# Designing a minibinder along a strand of a MazG-domain protein

The surface this binder covers is a β-strand and the loop that follows it, offering backbone hydrogen bonds, a cluster of aromatic side chains and several acidic residues. It belongs to an NTP pyrophosphohydrolase MazG putative catalytic core domain-containing protein, and the sequence here may represent a single domain.

Target sequence: MNKSINDLVKAAHENAVSKGWWDEERSFGEIVALIHSEASEALEDYRNGHAPTDEWYQHKIDGYSVMQLTDEYKPCGIPSELADIVIRVMDACGRYGIDLEQAISEKMAYNATRPQRHGGKVI

Starting minibinder, 90 residues: SEEERERRAKELAREELRRMRAFAELTGSRNLAEIAEDLEKNASVFLEMMRRAMENPGEIVQFVIAGGNFSVTFPDGTEYPLSKESVELR

Predicted structure:
Amino acid sequence: MNKSINDLVKAAHENAVSKGWWDEERSFGEIVALIHSEASEALEDYRNGHAPTDEWYQHKIDGYSVMQLTDEYKPCGIPSELADIVIRVMDACGRYGIDLEQAISEKMAYNATRPQRHGGKVI
Amino acid sequence: SEEERERRAKELAREELRRMRAFAELTGSRNLAEIAEDLEKNASVFLEMMRRAMENPGEIVQFVIAGGNFSVTFPDGTEYPLSKESVELR
Repeated sequence: MNKSINDLVKAAHENAVSKGWWDEERSFGEIVALIHSEASEALEDYRNGHAPTDEWYQHKIDGYSVMQLTDEYKPCGIPSELADIVIRVMDACGRYGIDLEQAISEKMAYNATRPQRHGGKVI
Repeated sequence: SEEERERRAKELAREELRRMRAFAELTGSRNLAEIAEDLEKNASVFLEMMRRAMENPGEIVQFVIAGGNFSVTFPDGTEYPLSKESVELR
């Protein structure tokens, strides 16, 4: 099912709240720092030799019990880190009541009207 | 015994495959669904994974997707490709 950007903002924020992320106050500066940390993780993956499209899943195989709820397939790689950036942005937008879909639409429309990188100048 | 270990490894493999498919469905992951299919087709690699898990519980295995190819990597650096083993290179 396709969701709008604002639907995803709501879902991301509701999940963050349900996990206790907002039980304690966070400054906007802290939120931005966490977004930067996800970008740094993507850069580290790249510097370690991973292609931007490489993905892997970490899994611990237990010979005894399968009842460990944290024994899942953890998504890793640059696509996952980029997804984490977007999720954190959407969560913050949900927290502050920012209409992200409108902000993106307006900014994209504005960007489409800008001249080329060098202002369209002829030599 | 060796027979008991082999039977147990096969049982763990079936259980692990069920878990991976359930998790793929839960999360909508096409990657994990494809990995599960490839593990089923590469039974010897899959059974080796289970044998190692029985001997070294808690070892973290990585299911890698690079350049459209699937492989399994163990902490000791051993890597097993899951598909394209029959490529004609002769």

All structures and outcomes here come from computational prediction, and none is an experimental measurement.

In the starting design, the binder's first strand pairs with the target's: binder Gly58, Val61, Phe63 and Ile65 form backbone hydrogen bonds with target Ile61, His59, Tyr57 and Glu55, respectively. The helices cover the neighbouring side chains, with binder Met20, Phe23 and Leu32 around target Tyr73, and binder Met50 and Ala53 against target Ile61. Each variant is made from the best design so far and compared with it.

## 1. L32W + V61W

L32W + V61W is predicted to be deleterious. In the binder's second helix, Trp32 meets target Tyr57 and Tyr73 as leucine did, while on its strand Trp61 keeps the backbone pairing and gains contact with target Ile61. However, binder Glu16 and Phe63 lose target Tyr73, and binder Phe23 loses target Glu72. The added bulk may disturb the surrounding fit, though neither tryptophan can be singled out.

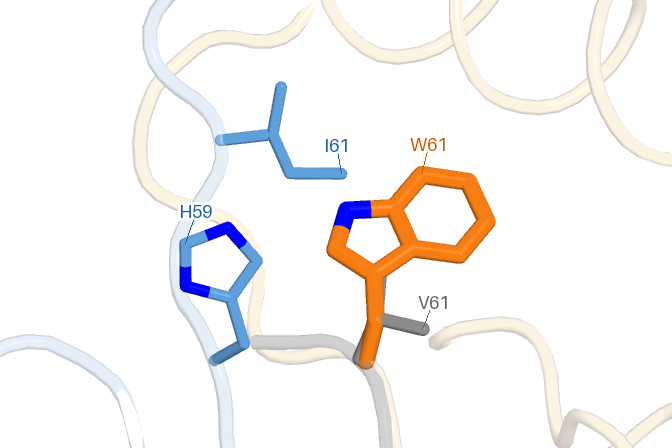
V61W beside target His59 and Ile61, with the old side chain in gray, the new one in orange and target residues in blue. These views use one predicted model apiece and draw its polar contacts as dashes; the text goes by what most predictions agree on, which may be fewer bonds.

## 2. I60Q + A66S

I60Q + A66S, both on the binder's pairing strand, is predicted to be neutral. Glutamine lies against target Gln58 as isoleucine did, and serine turns a glancing contact with target Asp54 into a hydrogen bond. Binder Ile65 gains packing against target Glu55, while binder Gln62 leaves target Gln58. These small changes may offset one another, and neither mutation is kept.

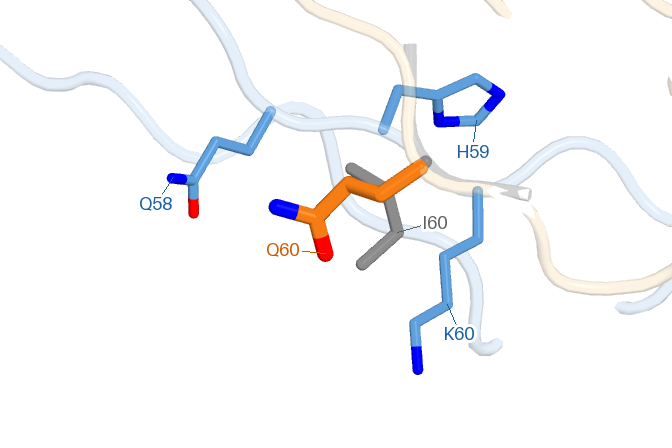
I60Q with target Gln58, His59 and Lys60.

## 3. I65L

I65L leaves predicted affinity essentially unchanged. This strand position bonds to target Glu55 through its backbone, which leucine does too, with a side chain of the same size. Binder Val61 picks up contact with target His59, to no evident advantage.

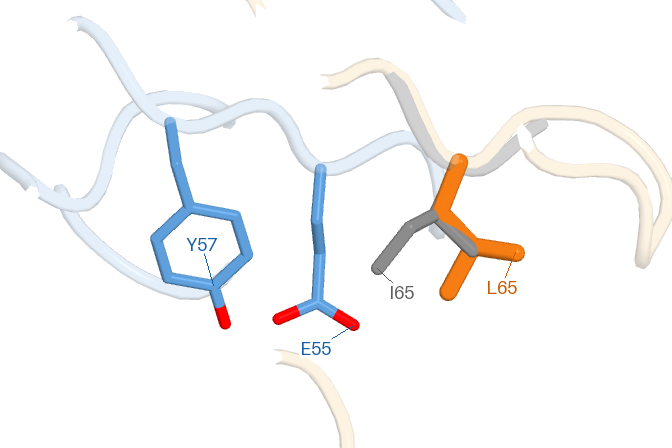
I65L with target Glu55 and Tyr57.

## 4. E16P + L32M + I65F + A66G

E16P + L32M + I65F + A66G is expected to reduce affinity sharply. The binder can no longer be placed reliably, so its new contacts are unknown. Proline removes the glutamate that bonded to target His59 and Tyr73 and could distort the first helix, while glycine could loosen the strand. Either is plausible, but the other two mutations may also contribute.

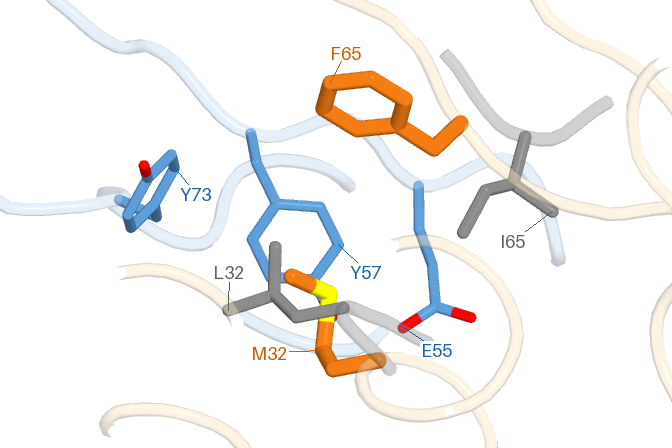
I65F and L32M laid onto the earlier design's pose, with target Glu55, Tyr57 and Tyr73.

## 5. F23L + P57V + E59D + F63Q

F23L + P57V + E59D + F63Q is predicted to be strongly deleterious, and again the binding geometry is uncertain. Binder Pro57 and Glu59 only grazed the target, whereas both phenylalanines lay against target Tyr73, with binder Phe63 also covering target Tyr57 and His59. Losing those rings is a reasonable suspect, although the four changes cannot be separated.

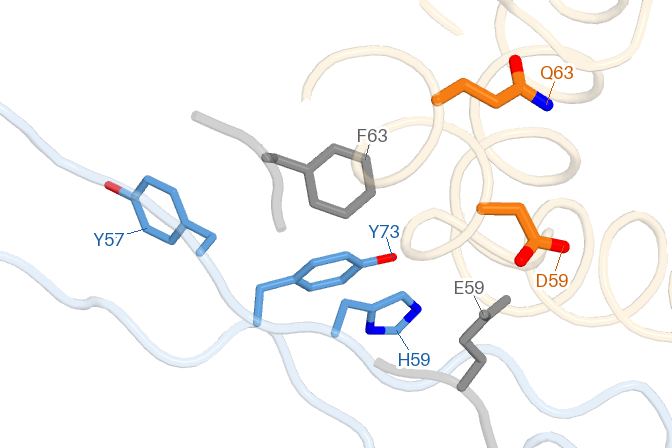
F63Q and E59D superimposed on the earlier design's pose, with target Tyr57, His59 and Tyr73.

## 6. R19W + F63W

With R19W + F63W, predicted affinity decreases. In the binder's first helix, Trp19 rests on target Leu69 and Tyr73, where arginine had made only marginal contacts. Binder Trp63 keeps the phenylalanine's partners and reaches target Ile61, while binder Gln62 loses target Gln58. That loss also occurs in a neutral variant, so the contacts do not explain the decline.

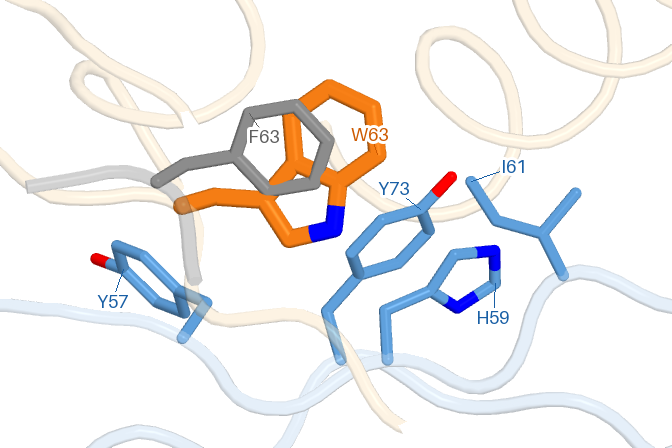
F63W with target Tyr57, His59, Ile61 and Tyr73.

## 7. E15N

E15N is expected to neither help nor hurt. The glutamate, in the first helix, had no consistent partner, whereas asparagine hydrogen-bonds to the backbone of target Ser65. Binder Arg18 and Val61 gain target Met67 and His59, respectively, and binder Gln62 loses target Gln58. A hydrogen bond at the rim may do little more than replace one to water.

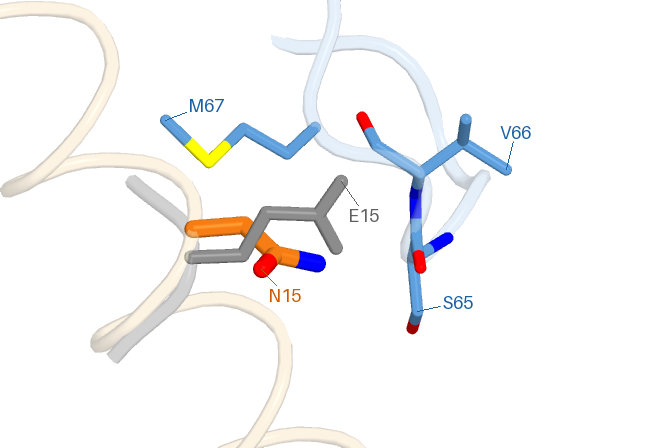
E15N with target Ser65, Val66 and Met67.

## 8. F23T

F23T is predicted to be neutral. The smaller side chain still reaches target Tyr73 from the first helix but gives up target Glu72. Binder Gly58 also loses its backbone bond to target Ile61, and binder Gln62 its contact with target Gln58. Apparently binder position 23 does not need a ring.

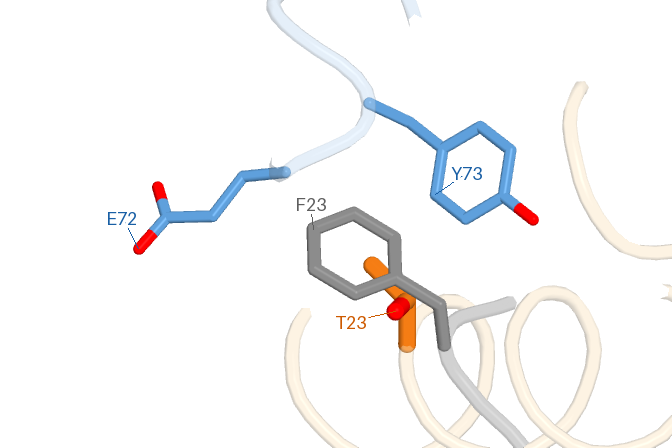
F23T with target Glu72 and Tyr73.

## 9. I35V + F63H

I35V + F63H is expected to hurt. Binder His63 keeps the strand pairing and adds a hydrogen bond to target His59, but its side chain no longer covers target Tyr57 or Tyr73. In the second helix, valine loses a faint contact with target Tyr57. A smaller, polar ring probably suits this aromatic cluster less well than phenylalanine, though I35V may share responsibility.

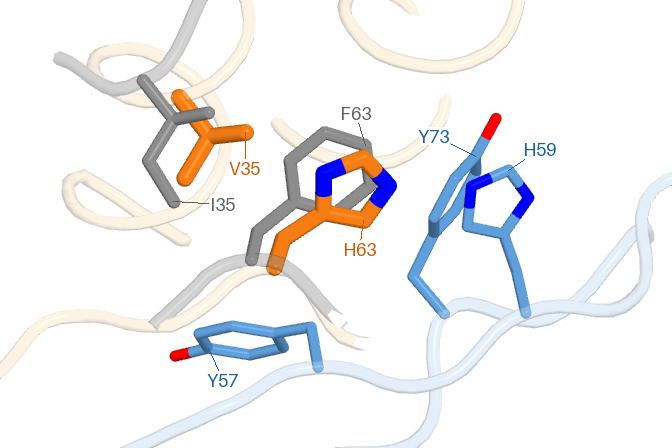
F63H and I35V with target Tyr57, His59 and Tyr73.

## 10. A53D

Predicted affinity holds steady with A53D. Aspartate in the third helix touches target Ile61 just as alanine did, perhaps leaving its charge exposed to solvent. Elsewhere, binder Val61 gains contact with target His59, and binder Glu16 comes near the similarly charged target Glu72. The starting design remains the best design so far.

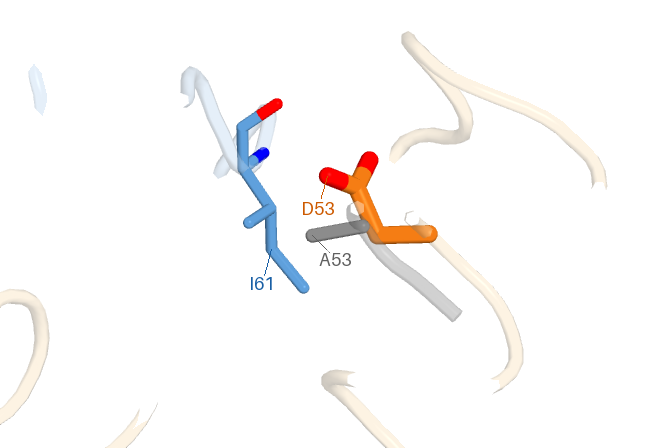
A53D with target Ile61.

## 11. R8W + M20F

R8W + M20F, both in the first helix, is expected to reduce affinity. Arginine had hydrogen-bonded to the backbone of target Gly63, and tryptophan finds no lasting contact in its place. Binder Phe20 stays against target Tyr73 and adds a backbone hydrogen bond to it. The cost could come from the lost arginine or from replacing flexible methionine with a rigid ring.

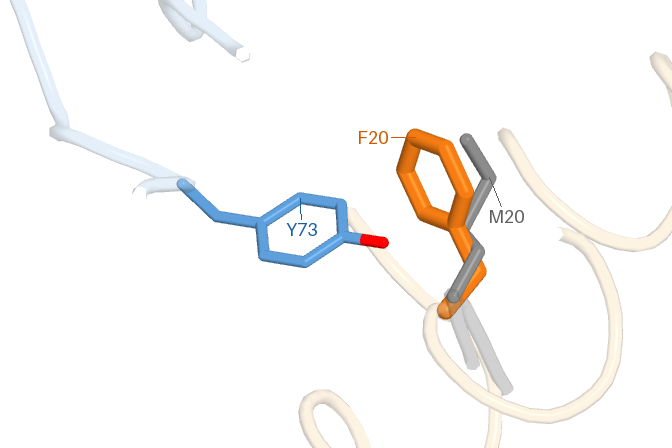
M20F with target Tyr73.

## 12. E59I

E59I is predicted to be beneficial. The glutamate only skimmed target His59, Lys60 and Ile61, whereas isoleucine both lies against target Ile61 and pairs with its backbone. Binder Val61 also gains target His59. Because β-branched residues favor extended conformations, isoleucine may steady this end of the strand while offering a nonpolar surface. This variant becomes the best design so far.

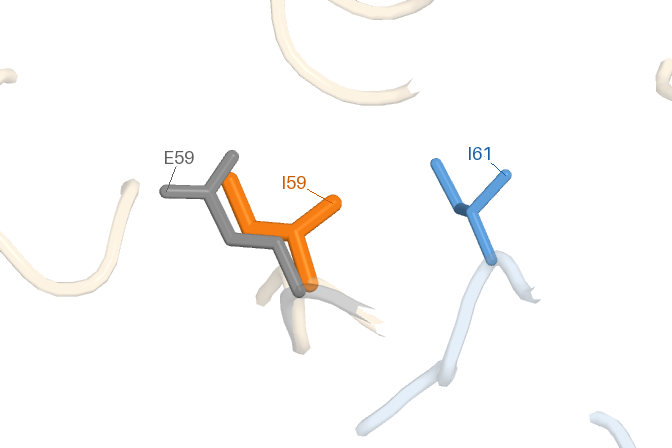
E59I with target Ile61.

## 13. Q62N + V87E

With Q62N + V87E, predicted affinity increases. On the strand, the shorter asparagine keeps target Trp56 and releases target Gln58, while binder loop position 87 has no regular partner before or after. In the first helix, binder Leu12 now meets target Gly63, and binder Arg19 contacts target Val66 and forms a salt bridge with target Asp71. These gains may account for the result, but how either mutation produces them is unclear. Both are carried forward.

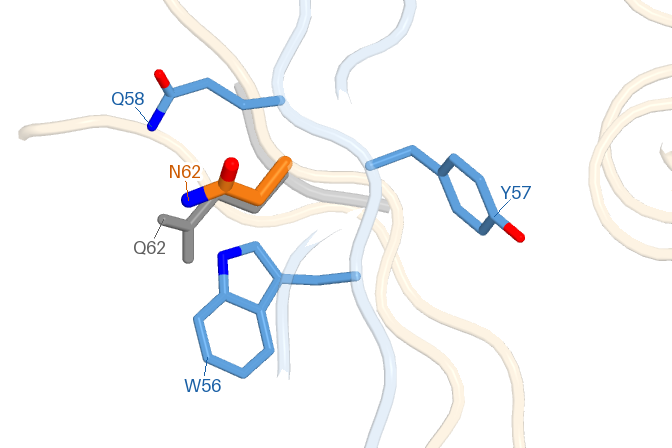
Q62N with target Trp56, Tyr57 and Gln58.

## 14. L12R + E15S

L12R + E15S is predicted to be neutral. In the first helix, arginine trades the leucine's contact with target Gly63 for a hydrogen bond to the backbone of target Asp62, and serine loses the glutamate's contact with target Val66. The polar gain may balance the lost packing, and the pair is set aside.

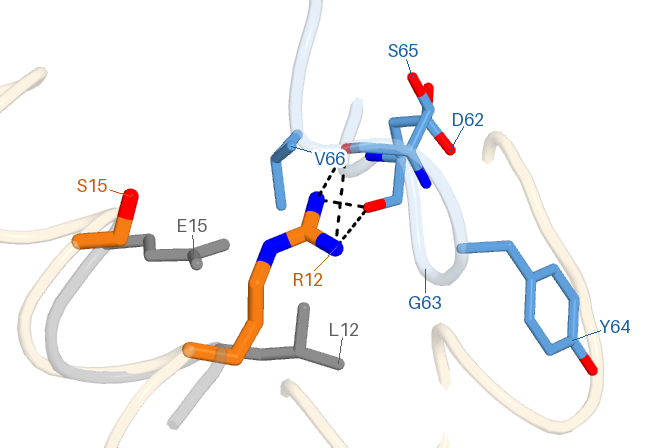
L12R and E15S with target Asp62, Gly63, Tyr64, Ser65 and Val66.

## 15. A66R

A66R makes no appreciable difference to predicted affinity. Alanine on the strand hardly reached target Asp54, and arginine forms a salt bridge with it. The charges are complementary, but desolvating them and restraining a long side chain may cancel the gain. The best design so far is unchanged.

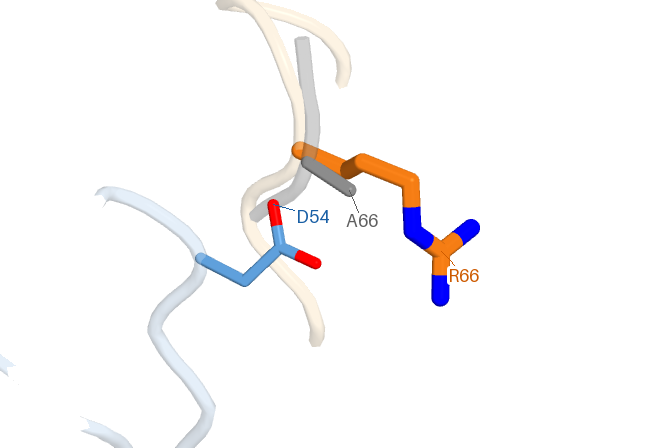
A66R with target Asp54.

## 16. F23R + I59E + N62D + K84E

F23R + I59E + N62D + K84E is expected to hurt. Binder Arg23 keeps target Tyr73 but loses target Asp71 and Glu72. The salt bridge from binder Arg19 to target Asp71 also disappears, as does the contact of binder Pro57 with target Tyr64. Binder Asp62 still touches target Trp56, and binder Glu84 sits in a loop away from the interface. Binder Glu59 retains the backbone bond to target Ile61, so that bond does not require isoleucine. The lost loop contacts, or extra negative charge near an acidic surface, could explain the decline.

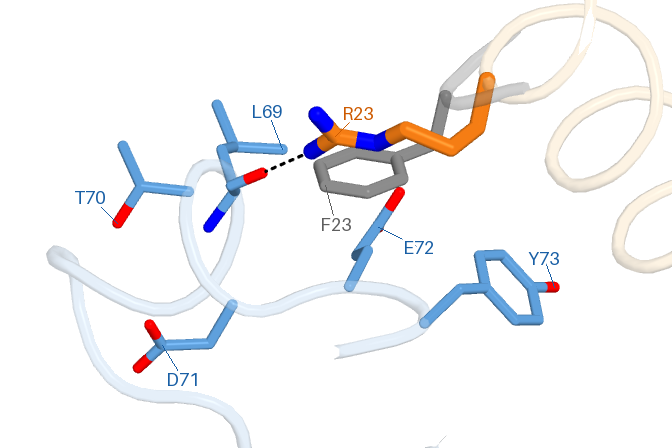
F23R with target Leu69, Thr70, Asp71, Glu72 and Tyr73.

## 17. M20K

Predicted affinity decreases steeply with M20K. Methionine in the first helix rested against target Tyr73, and with lysine there is no trustworthy arrangement of the complex. Here the effect belongs to one mutation. The side chains are similar in length, so the likely problem is a charge introduced where nonpolar packing is needed.

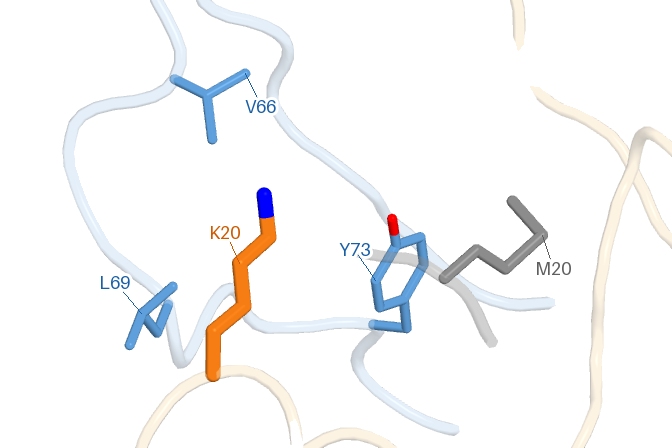
M20K laid onto the earlier design's pose, with target Val66, Leu69 and Tyr73.

## 18. S1G + E16F + F23Y + A66R

S1G + E16F + F23Y + A66R is expected to enhance affinity. Binder Phe16 gives up the glutamate's hydrogen bonds to target His59 and Tyr73, but lies against target His59 and Leu69 and removes a negative charge near target Asp71. Binder Leu12 shifts from target Gly63 to target Ser65, Val66 and Leu69, while binder Arg19 and Ile35 lose target Val66 and Tyr57, respectively.

Binder Tyr23 keeps the phenylalanine's partners, binder Arg66 forms a salt bridge with target Asp54, and the N-terminal glycine makes no persistent contact. Since A66R alone was neutral, better packing and less repulsion from E16F is an attractive explanation, but no variant isolates it. All four mutations are carried forward.

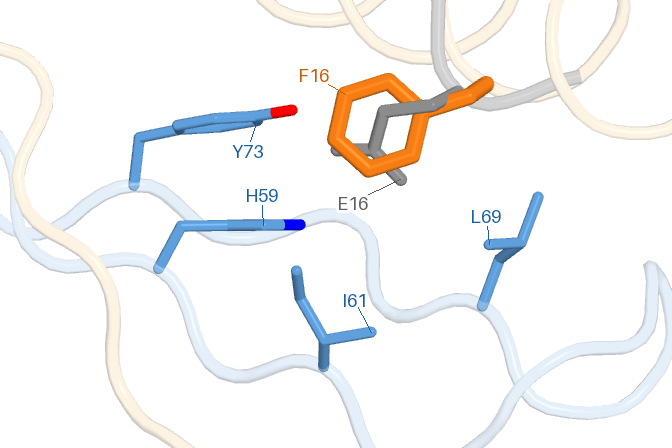
E16F with target His59, Ile61, Leu69 and Tyr73.

## 19. R19K + L32H + I60T + V61F

R19K + L32H + I60T + V61F is predicted to be strongly deleterious. Lysine touches target Val66 but loses the arginine's salt bridge to target Asp71 and its hold on target Leu69, including a hydrogen bond to the backbone. Histidine keeps the leucine's partners and bonds to target His59. On the strand, threonine largely withdraws from target Gln58 and Lys60, while phenylalanine preserves the valine's contacts. Binder Phe16, Met20 and Tyr23 lose target His59, Tyr73 and Asp71, respectively, suggesting that the mutations together unseat the first helix. None is kept.

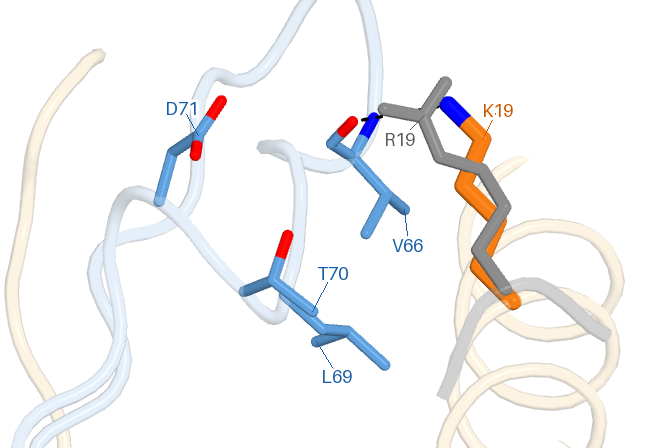
R19K with target Val66, Leu69, Thr70 and Asp71.

## The final design and what the target favors

The best design overall is variant 18, which carries S1G + E16F + F23Y + E59I + Q62N + A66R + V87E. Its interface is modelled with confidence, and it is predicted to be far better than the starting design.

Final sequence: GEEERERRAKELAREFLRRMRAYAELTGSRNLAEIAEDLEKNASVFLEMMRRAMENPGIIVNFVIRGGNFSVTFPDGTEYPLSKESEELR

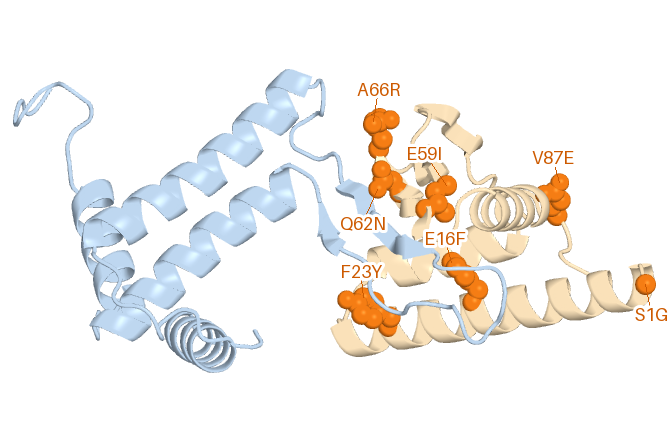
The final complex, with the target in pale blue, the binder in pale orange and side chains that differ from the start as orange spheres.

The predictions favor a binder strand that pairs with target Glu55 through Ile61, using the backbones of binder positions 58, 59, 61, 63 and 65. Isoleucine is preferred to glutamate at binder position 59, the only gain traced to a single mutation. Around target Tyr57, His59 and Tyr73, they favor nonpolar side chains of the original size: binder Met20, Leu32 and Phe63, with Val61 alongside. Every variant altering one of these fares worse, although only position 20 was changed alone.

Against the target's loop, the favored design has binder Leu12 and Phe16 on target Leu69, and binder Arg19 linking that residue's backbone to target Asp71. Support for these comes from combined mutations. Binder positions 15, 23, 53, 65 and 66 each tolerate a single substitution, and an extra hydrogen bond or salt bridge at the rim brings no predicted gain by itself.

The predictions argue most directly against lysine at binder position 20. More tentatively, they disfavor proline in the first helix, loss of binder Arg19, and polar or oversized replacements for the side chains that enclose the target's aromatic cluster.